The target is the fucose operon protein FucU from Pseudomonadota.

Target sequence: MLRNIDPLLGPELLSVLRAMGHGEDIAIVDRNYPAMSAGPQLIRQDAADGPRVLDAILSVLPLDKGAQTVTRMEVRDKPAEILPVMSDFISVAKAHAPHLEVDSLPPTEFKERASKAVAIVVTGETRVYGNMLIRKGTLPV

Starting nanobody, numbered sequentially along the chain: QLQLVESGGGLVQAGGSMRLSCAASRNSDLPLMGWHRQAPGKQRELVAKIIGYFISYADSVKGRFTISRDNTKNTVYLQMNSLKVEDTAVYYCAAGEVGTENLYWGQGTQVTVSS

Modelled complex:
């Protein structure tokens, strides 16, 4: 256990978050996401839902500025539809970054971008489309 | 439009306690309710939040502040103990609503901690 570090942030996840550079992505995905074949390092957080994992990550990871900083997966063929899992993710993200605009990508484009992430965090989230991409920013000096 | 109304702010001496309340205008499904604060010349910062059944706090307030929620009144509370001068800020209630991309804000309540 570490002071001021969310206990959900295990050594593998902390190592990735610390090593990430400005502008690199990490994906947070539901338990049905095809993470094993996606390419990036797989980190499992099976006991926690997606929004809980996002909150833990954002407690230490600064968000980038500009477009595509936080990106949700769209419902196929319904890009404007906001499912309850998406509202949960967005509320967490905006609680950490009040002026954030959350972007979206269709499922194919989301998966393509996630395949270039530094890691994919598979959560215990059971709700479909429970997938987000997070882009690391910088801390003020 | 969902509206949030804060109450309970004011002046308190360092070491004292204060309780803030925030009531939502309707009985909506609000997966997130929480508190932010903004000190003069600083950016608004997260203080405490409830996401479903999970509660979290900023490091600067852990052990001193307690957030709680009364779902029957759609109200969130912030109990602030062992107050310090650096806790002086405008405190804002925030809520997320199911089915939207919006985070809703109250108008804020001033908390002033004197030494």
């Amino acid at each position: 256990m570490l002071r001021n570090i969310d206990p959900l942030l295990g050594p593998e996840l902390l190592s990735v978050l610390r090593a990430m550079g400005h502008g690199e992505d990490i994906a947070i995905v539901d338990r049905n996401y095809p993470a094993m074949s996606a390419g990036p390092q797989l980190i499992r957080q099976d006991a926690a839902d997606g929004p809980r994992v996002l909150d833990a990550i954002l407690s230490v990871l600064p968000l980038d500025k500009g477009a595509q900083t936080v990106t949700r997966m769209e419902v196929r063929d319904k890009p404007a539809e906001i499912l309850p899992v998406m509202s949960d993710f967005i509320s967490v993200a905006k609680a950490h970054a009040p002026h954030l605009e959350v972007d979206s990508l269709p499922p194919t484009e989301f998966k393509e971008r996630a395949s270039k992430a530094v890691a994919i965090v598979v959560t215990g989230e059971t709700r479909v489309y429970g997938n987000m991409l997070i882009r690391k920013g910088t801390l003020p000096v | 439009q969902l509206q949030l109304v804060e109450s309970g702010g004011g002046l308190v001496q360092a070491g004292g306690s204060m309780r803030l309340s925030c009531a939502a205008s309707r009985n909506s499904d609000l997966p997130l309710m929480g508190w932010h604060r903004q000190a003069p010349g600083k950016q608004r910062e997260l203080v405490a939040k409830i996401i479903g059944y999970f509660i979290s706090y900023a490091d600067s307030v852990k052990g001193r502040f307690t957030i709680s929620r009364d779902n029957t009144k759609n109200t969130v509370y912030l109990q602030m103990n062992s107050l310090k001068v650096e806790d002086t800020a405008v405190y804002y209630c925030a809520a997320g609503e199911v089915g939207t991309e919006n985070l809703y804000w109250g108008q804020g309540t001033q908390v002033t901690v004197s030494s």

All structures here, and every shift in binding, are computed predictions that have not been checked by experiment.

The first candidate makes two changes to the nanobody, serine 56 to arginine in CDR2 and glycine 99 to serine in CDR3. Ser56 only grazes the target's Asp55, while Gly99 makes a backbone hydrogen bond to the target's Ser87. The pair ranks far worse than the starting design, which remains the incumbent. The model cannot place this candidate reliably, so there are no new contacts to read, and this result alone cannot separate the two changes.

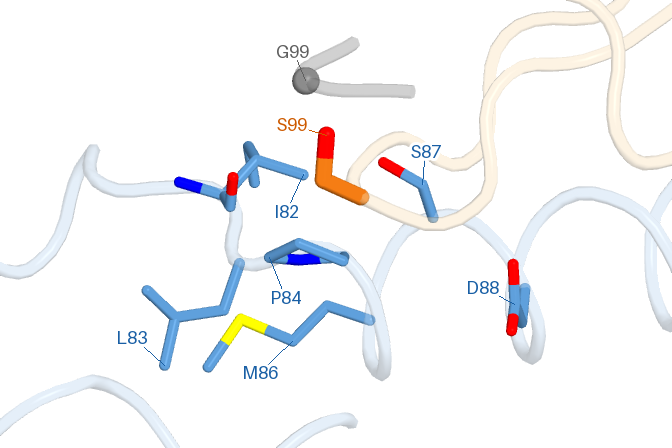
Glycine 99 to serine, overlaid on the earlier pose near target Pro84, Ser87 and Asp88, with the old residue gray, the new one orange and the target blue. In every panel, a dashed line is a polar contact in that particular model; the text follows the consensus of the predictions, so the two can differ.

Next comes lysine 49 to glutamine, at a CDR2 position that forms a salt bridge with Asp55 on a target helix. By the model, this candidate is much less likely to bind, and Lys49 stays. No trustworthy bound structure emerges. Glutamine is polar but shorter and uncharged, so the likely cost is the loss of a good partner for the aspartate.

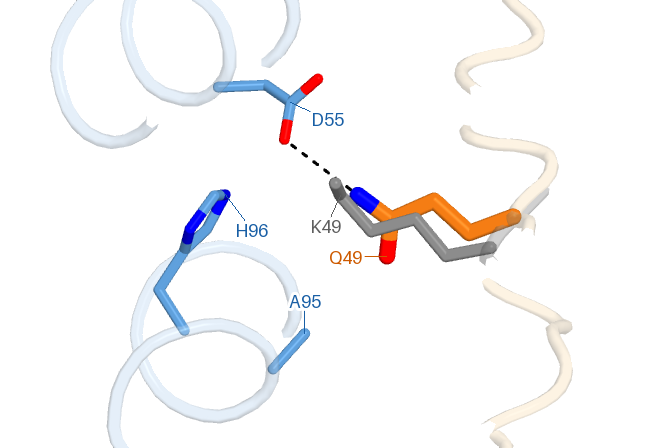
Lysine 49 to glutamine, shown with target Asp55, Ala95 and His96.

Phenylalanine 54 to arginine is tried together with glycine 99 to isoleucine. Phe54, in CDR2, lies against the target's Arg52, and Gly99 has its backbone bond to target Ser87. The calculation strongly disfavors the combination, and it is dropped without yielding a dependable pose. An arginine facing Arg52 could be repelled, and a branched side chain at 99 could crowd the target, but either might be responsible.

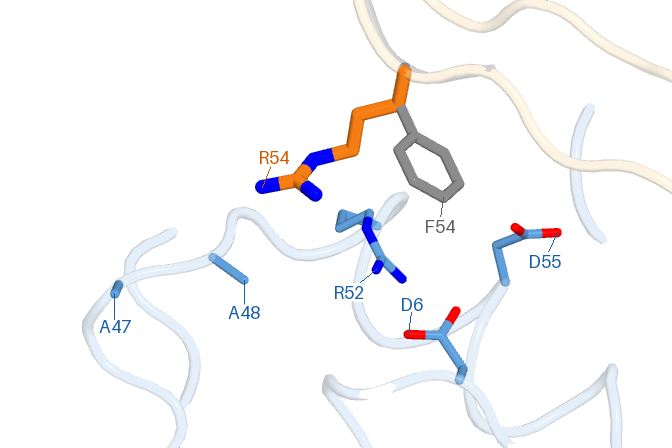
Phenylalanine 54 to arginine, overlaid on the earlier pose beside target Asp6, Arg52 and Asp55.

Isoleucine 51 to phenylalanine alters a CDR2 residue that rests on the target's Asp55 and Val92. The modelled interaction gets stronger, and this candidate becomes the incumbent. The ring keeps the contact with Val92 and now meets the target's Pro51 and Asp88. Its shape plausibly suits the surface between these helical stretches better than isoleucine, which branches close to the backbone.

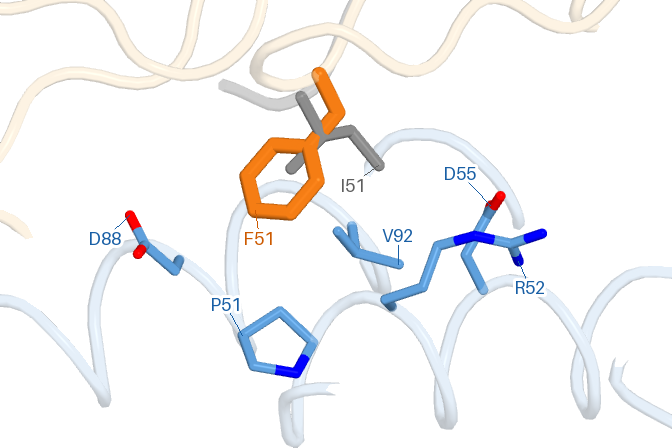
Isoleucine 51 to phenylalanine, among target Pro51, Asp55, Asp88 and Val92.

On that background, glycine 99 to serine is tested alone, at the position whose backbone bonds to target Ser87. It is predicted to be highly deleterious, so Gly99 is retained. The model finds no convincing complex, which suggests this change could account for the first candidate's result by itself. Glycine may be needed because the loop passes very close to the target, or because it adopts a backbone shape that other residues resist.

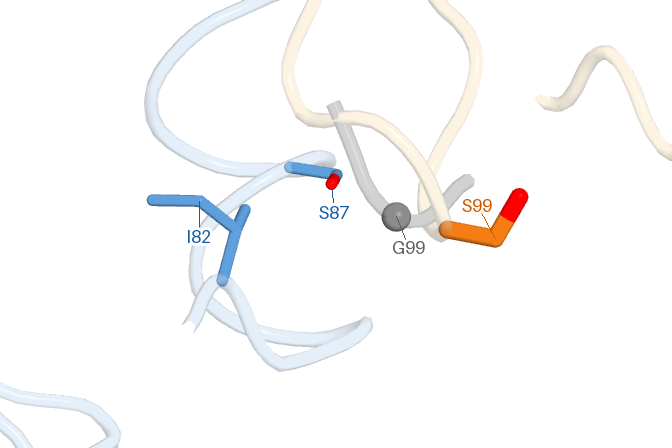
Glycine 99 to serine, overlaid on the earlier pose next to target Ile82 and Ser87.

In CDR1, proline 31 to asparagine replaces a residue that leans on the target's Asp88. This candidate ranks far better and takes over as the incumbent. Asn31 still touches Asp88, and it hydrogen bonds to that residue, to target Ser91 and to the backbone of target Ser87. Proline cannot donate a hydrogen bond, whereas an asparagine amide both donates and accepts, which probably makes it a much better match for this polar stretch of helix.

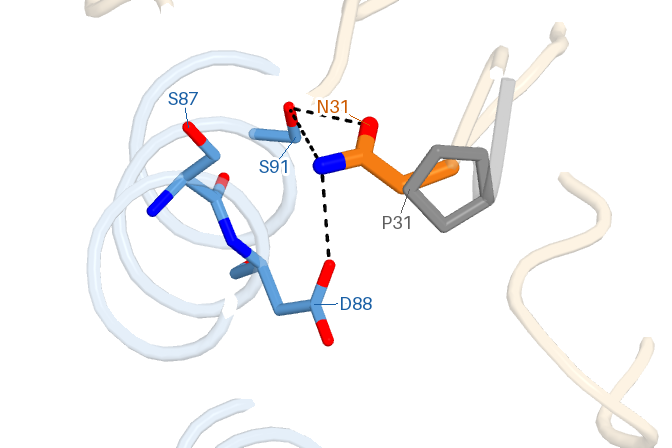
Proline 31 to asparagine, with target Ser87, Asp88 and Ser91.

Phenylalanine 54 to tyrosine adds a hydroxyl to the ring that sits against target Arg52. The change is predicted to be neutral and is not carried forward. Tyr54 preserves the packing and adds a hydrogen bond to Arg52. A polar contact that competes with water often brings little net gain, which may be the case here.

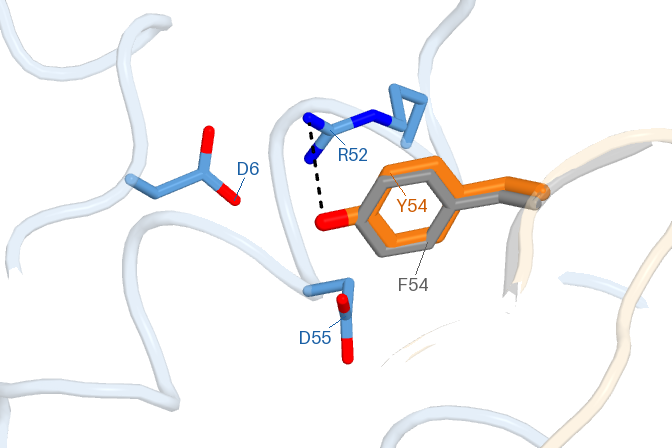
Phenylalanine 54 to tyrosine, near target Asp6, Arg52 and Asp55.

The next candidate carries phenylalanine 51 to leucine. In the current incumbent, Phe51 contacts the target's Pro51, Arg52, Asp55 and Val92. The two designs rank about the same, so Phe51 stays. Leu51 settles against target Asp88 instead. Elsewhere, the nanobody's Leu46 gains a contact with target Ala95 as its Leu32 loses one, and its Phe54 picks up target Asp55. Small shifts across the interface may compensate for the smaller side chain.

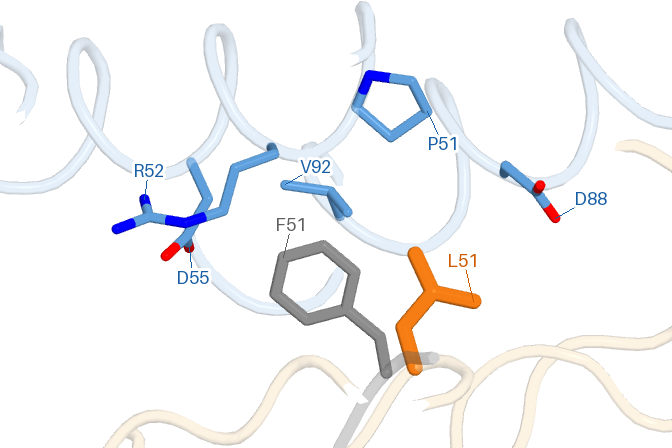
Phenylalanine 51 to leucine, with target Pro51, Arg52, Asp55, Asp88 and Val92.

Serine 56 to isoleucine is then paired with glycine 96 to arginine in CDR3. Both original residues make only glancing contact, Ser56 with target Asp55 and Gly96 with target Ser91. The modelled interaction gets much weaker, and neither change is kept. With no reliable structure, the cause is uncertain, although a long, charged arginine could be hard to fit where there was no side chain.

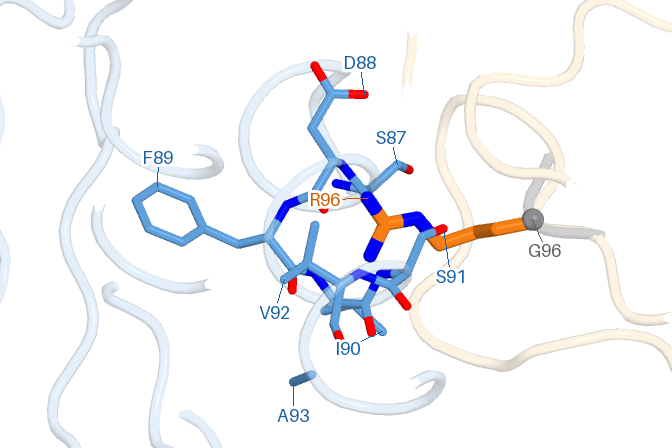
Glycine 96 to arginine, overlaid on the earlier pose along the target segment from Ser87 to Ala93.

Glycine 96 to glutamine changes only the residue that brushes target Ser91. This candidate is heavily disfavored by the calculation, leaving the incumbent in place. Again the binding geometry is unresolved. Position 96 evidently matters more than its faint contact suggests, perhaps because a long side chain collides with the target helix or disturbs the base of CDR3.

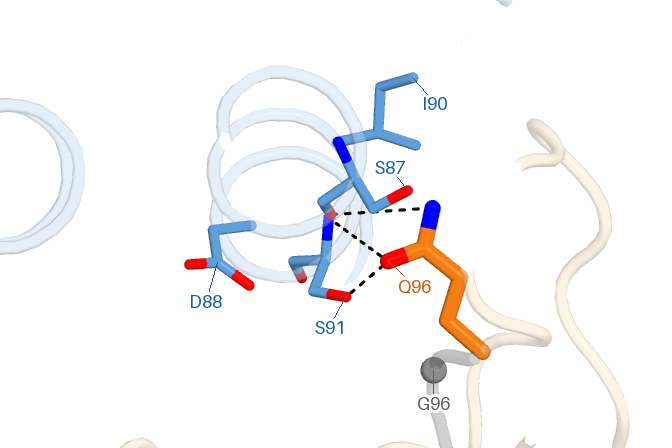
Glycine 96 to glutamine, shown with target Ser87, Asp88, Ile90 and Ser91.

Another candidate combines glycine 52 to tyrosine in CDR2 with leucine 103 to phenylalanine in CDR3. Gly52 has no consistent contact with the target, and Leu103 lies against target Lys94. By the model, the result is more likely to bind, and it becomes the incumbent. Tyr52 both packs against and hydrogen bonds to target Asp88, while Phe103 spreads over target Ser91, Lys94 and Ala95. The nanobody's Asn31 loses its packing on Asp88, and its Thr100 loses a backbone bond to target Ser87. Broader coverage of the helix probably outweighs those losses, though neither ring can be credited separately.

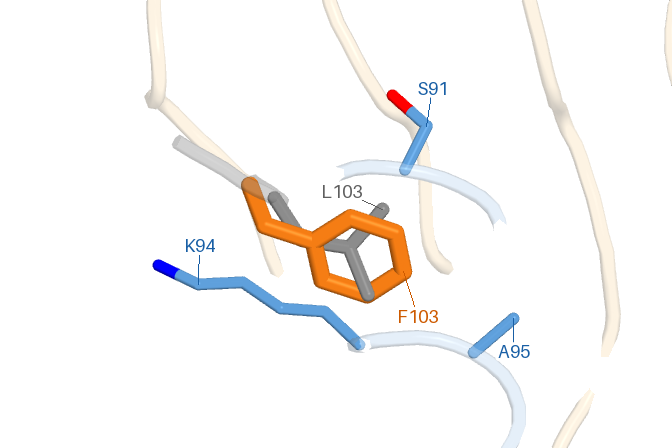
Leucine 103 to phenylalanine, beside target Ser91, Lys94 and Ala95.

Phenylalanine 54 to tyrosine returns on this new background, where Phe54 still rests on target Arg52. The ranking is essentially unchanged, and phenylalanine is retained. This time the tyrosine hydrogen bonds to both Asp6 and Arg52 of the target while keeping its packing. As before, the bonds may simply repay the cost of removing water from these groups.

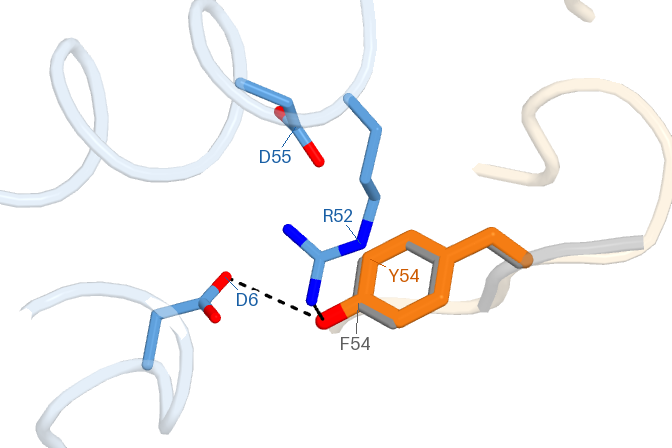
Phenylalanine 54 to tyrosine in the updated design, with target Asp6, Arg52 and Asp55.

Lysine 49 to histidine comes together with phenylalanine 51 to leucine. Lys49 holds the salt bridge to target Asp55, and Phe51 covers target Pro51, Asp88 and Val92. The calculation has no clear preference, so the incumbent stands. His49 hydrogen bonds to Asp55, while Leu51 only skims the ring's former partners. The nanobody's Ser56 also gains a hydrogen bond to Asp55, its Phe54 packs there, and its Leu46 reaches target His96. A salt bridge thus seems dispensable if the aspartate finds other partners, which the earlier glutamine candidate may have failed to supply.

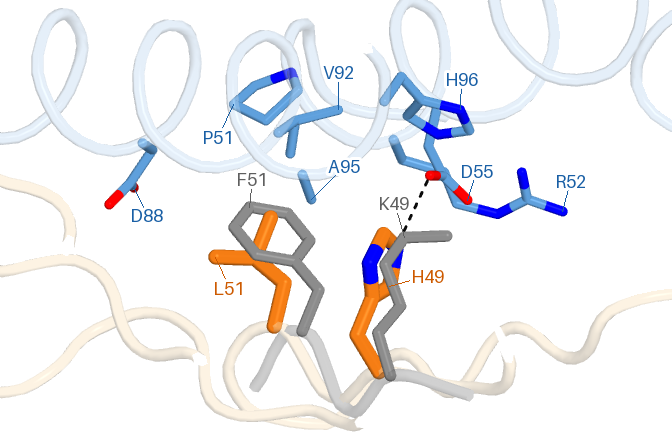
Lysine 49 to histidine and phenylalanine 51 to leucine, with target Pro51, Asp55, Asp88, Val92 and His96.

Phenylalanine 54 to tryptophan enlarges the ring lying on target Arg52. The modelled interaction is about as strong as before, and the change is not adopted. Trp54 contacts the same arginine and gains no new partner. A flat aromatic face appears to be enough here, with no reward for extra size.

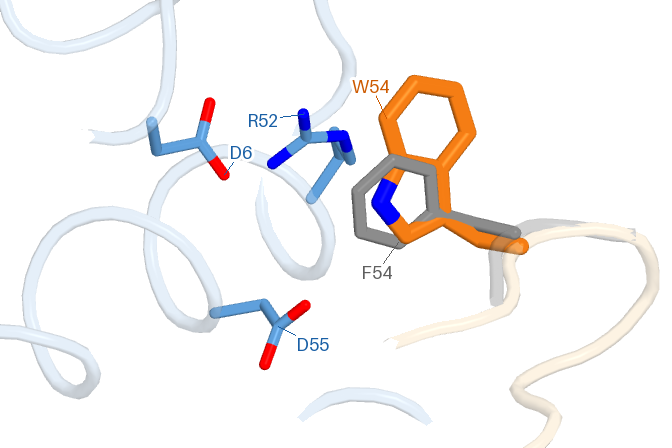
Phenylalanine 54 to tryptophan, near target Asp6, Arg52 and Asp55.

Phenylalanine 51 to isoleucine puts the starting residue back where the ring touches target Pro51, Asp88 and Val92. It ranks worse, and Phe51 remains. Ile51 keeps only Asp88, although the nanobody's Phe54 gains target Asp55 and its Thr100 recovers the backbone bond to target Ser87. Leucine also loses packing here without a penalty, so the contacts alone do not explain the difference. Isoleucine's branching next to the backbone may be the awkward feature.

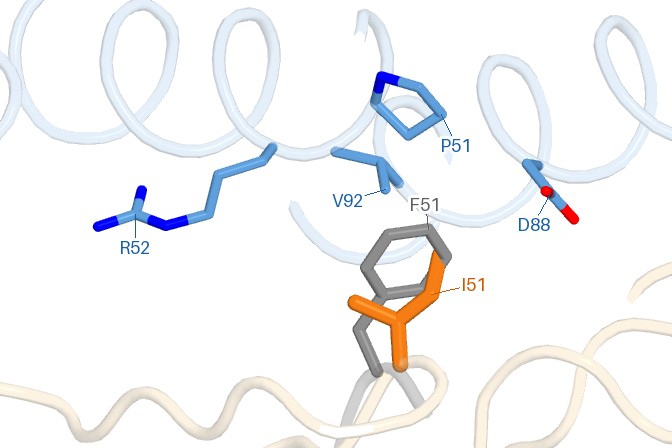
Phenylalanine 51 to isoleucine, among target Pro51, Arg52, Asp88 and Val92.

Leucine 32 to tyrosine changes a CDR1 residue nestled against the target's Ser91 and Ala95. The change is predicted to be deleterious and is set aside. Tyr32 keeps Ala95 but loses Ser91, and the nanobody's framework His36 no longer hydrogen bonds to the Ala95 backbone. The longer, stiffer side chain probably upsets the close fit around this part of the helix.

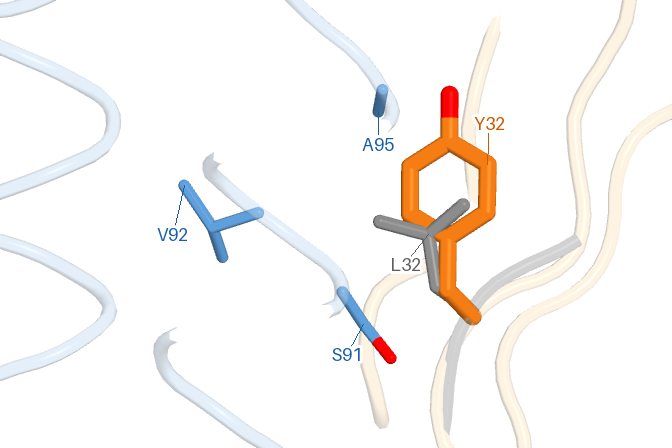
Leucine 32 to tyrosine, with target Ser91, Val92 and Ala95.

Glutamate 101 to isoleucine removes a charge from CDR3, where Glu101 touches target Ile90 and makes a backbone hydrogen bond to target Lys94. By the model, this candidate is about as likely to bind as the incumbent, which is kept. Ile101 preserves both contacts and adds packing on target Ile82. The backbone bond needs no particular side chain, which may explain the tolerance.

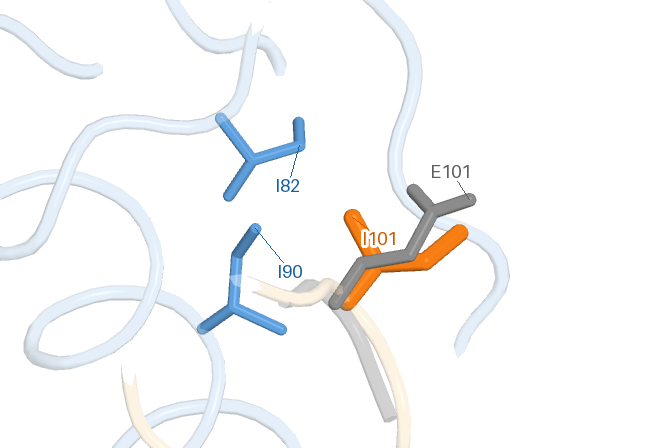
Glutamate 101 to isoleucine, beside target Ile82 and Ile90.

The best design overall carries proline 31 to asparagine, isoleucine 51 to phenylalanine, glycine 52 to tyrosine and leucine 103 to phenylalanine. It ranks far better than the start, and its interface is predicted with confidence.

Final nanobody: QLQLVESGGGLVQAGGSMRLSCAASRNSDLNLMGWHRQAPGKQRELVAKIFYYFISYADSVKGRFTISRDNTKNTVYLQMNSLKVEDTAVYYCAAGEVGTENFYWGQGTQVTVSS

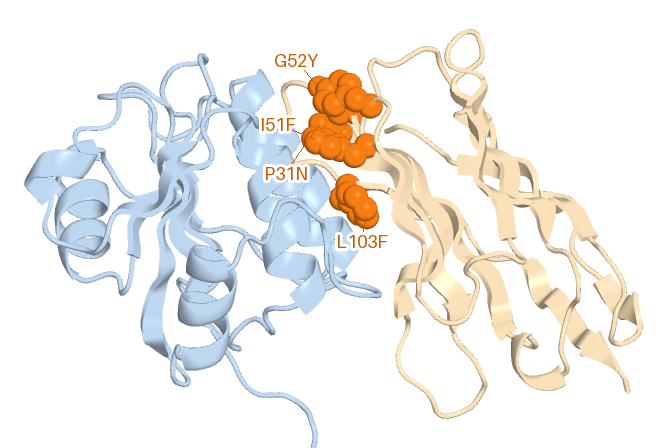
The whole final complex, with the target pale blue, the nanobody pale orange and the side chains that differ from the start as orange spheres.

For this target, the predictions favor a binder that fits closely along the helix from Ser87 to Ala95 while also engaging Arg52 and Asp55. On the nanobody, the clearest gain comes from asparagine at 31, which hydrogen bonds to that helix's polar face. Tyrosine at 52 and phenylalanine at 103 are favored as a pair. Position 51 does best with phenylalanine, with leucine comparable, and position 32 prefers leucine to tyrosine. Target Asp55 appears to need a partner, either lysine at 49 or a hydrogen-bonding arrangement like the one seen with His49 and Leu51 together. Position 54 accepts phenylalanine, tyrosine or tryptophan about equally, and 101 tolerates either glutamate or isoleucine.

The predictions argue against glutamine at 49, isoleucine at 51 and tyrosine at 32. They also strongly favor keeping the CDR3 glycines at 96 and 99, since every candidate that replaces either one ranks far worse.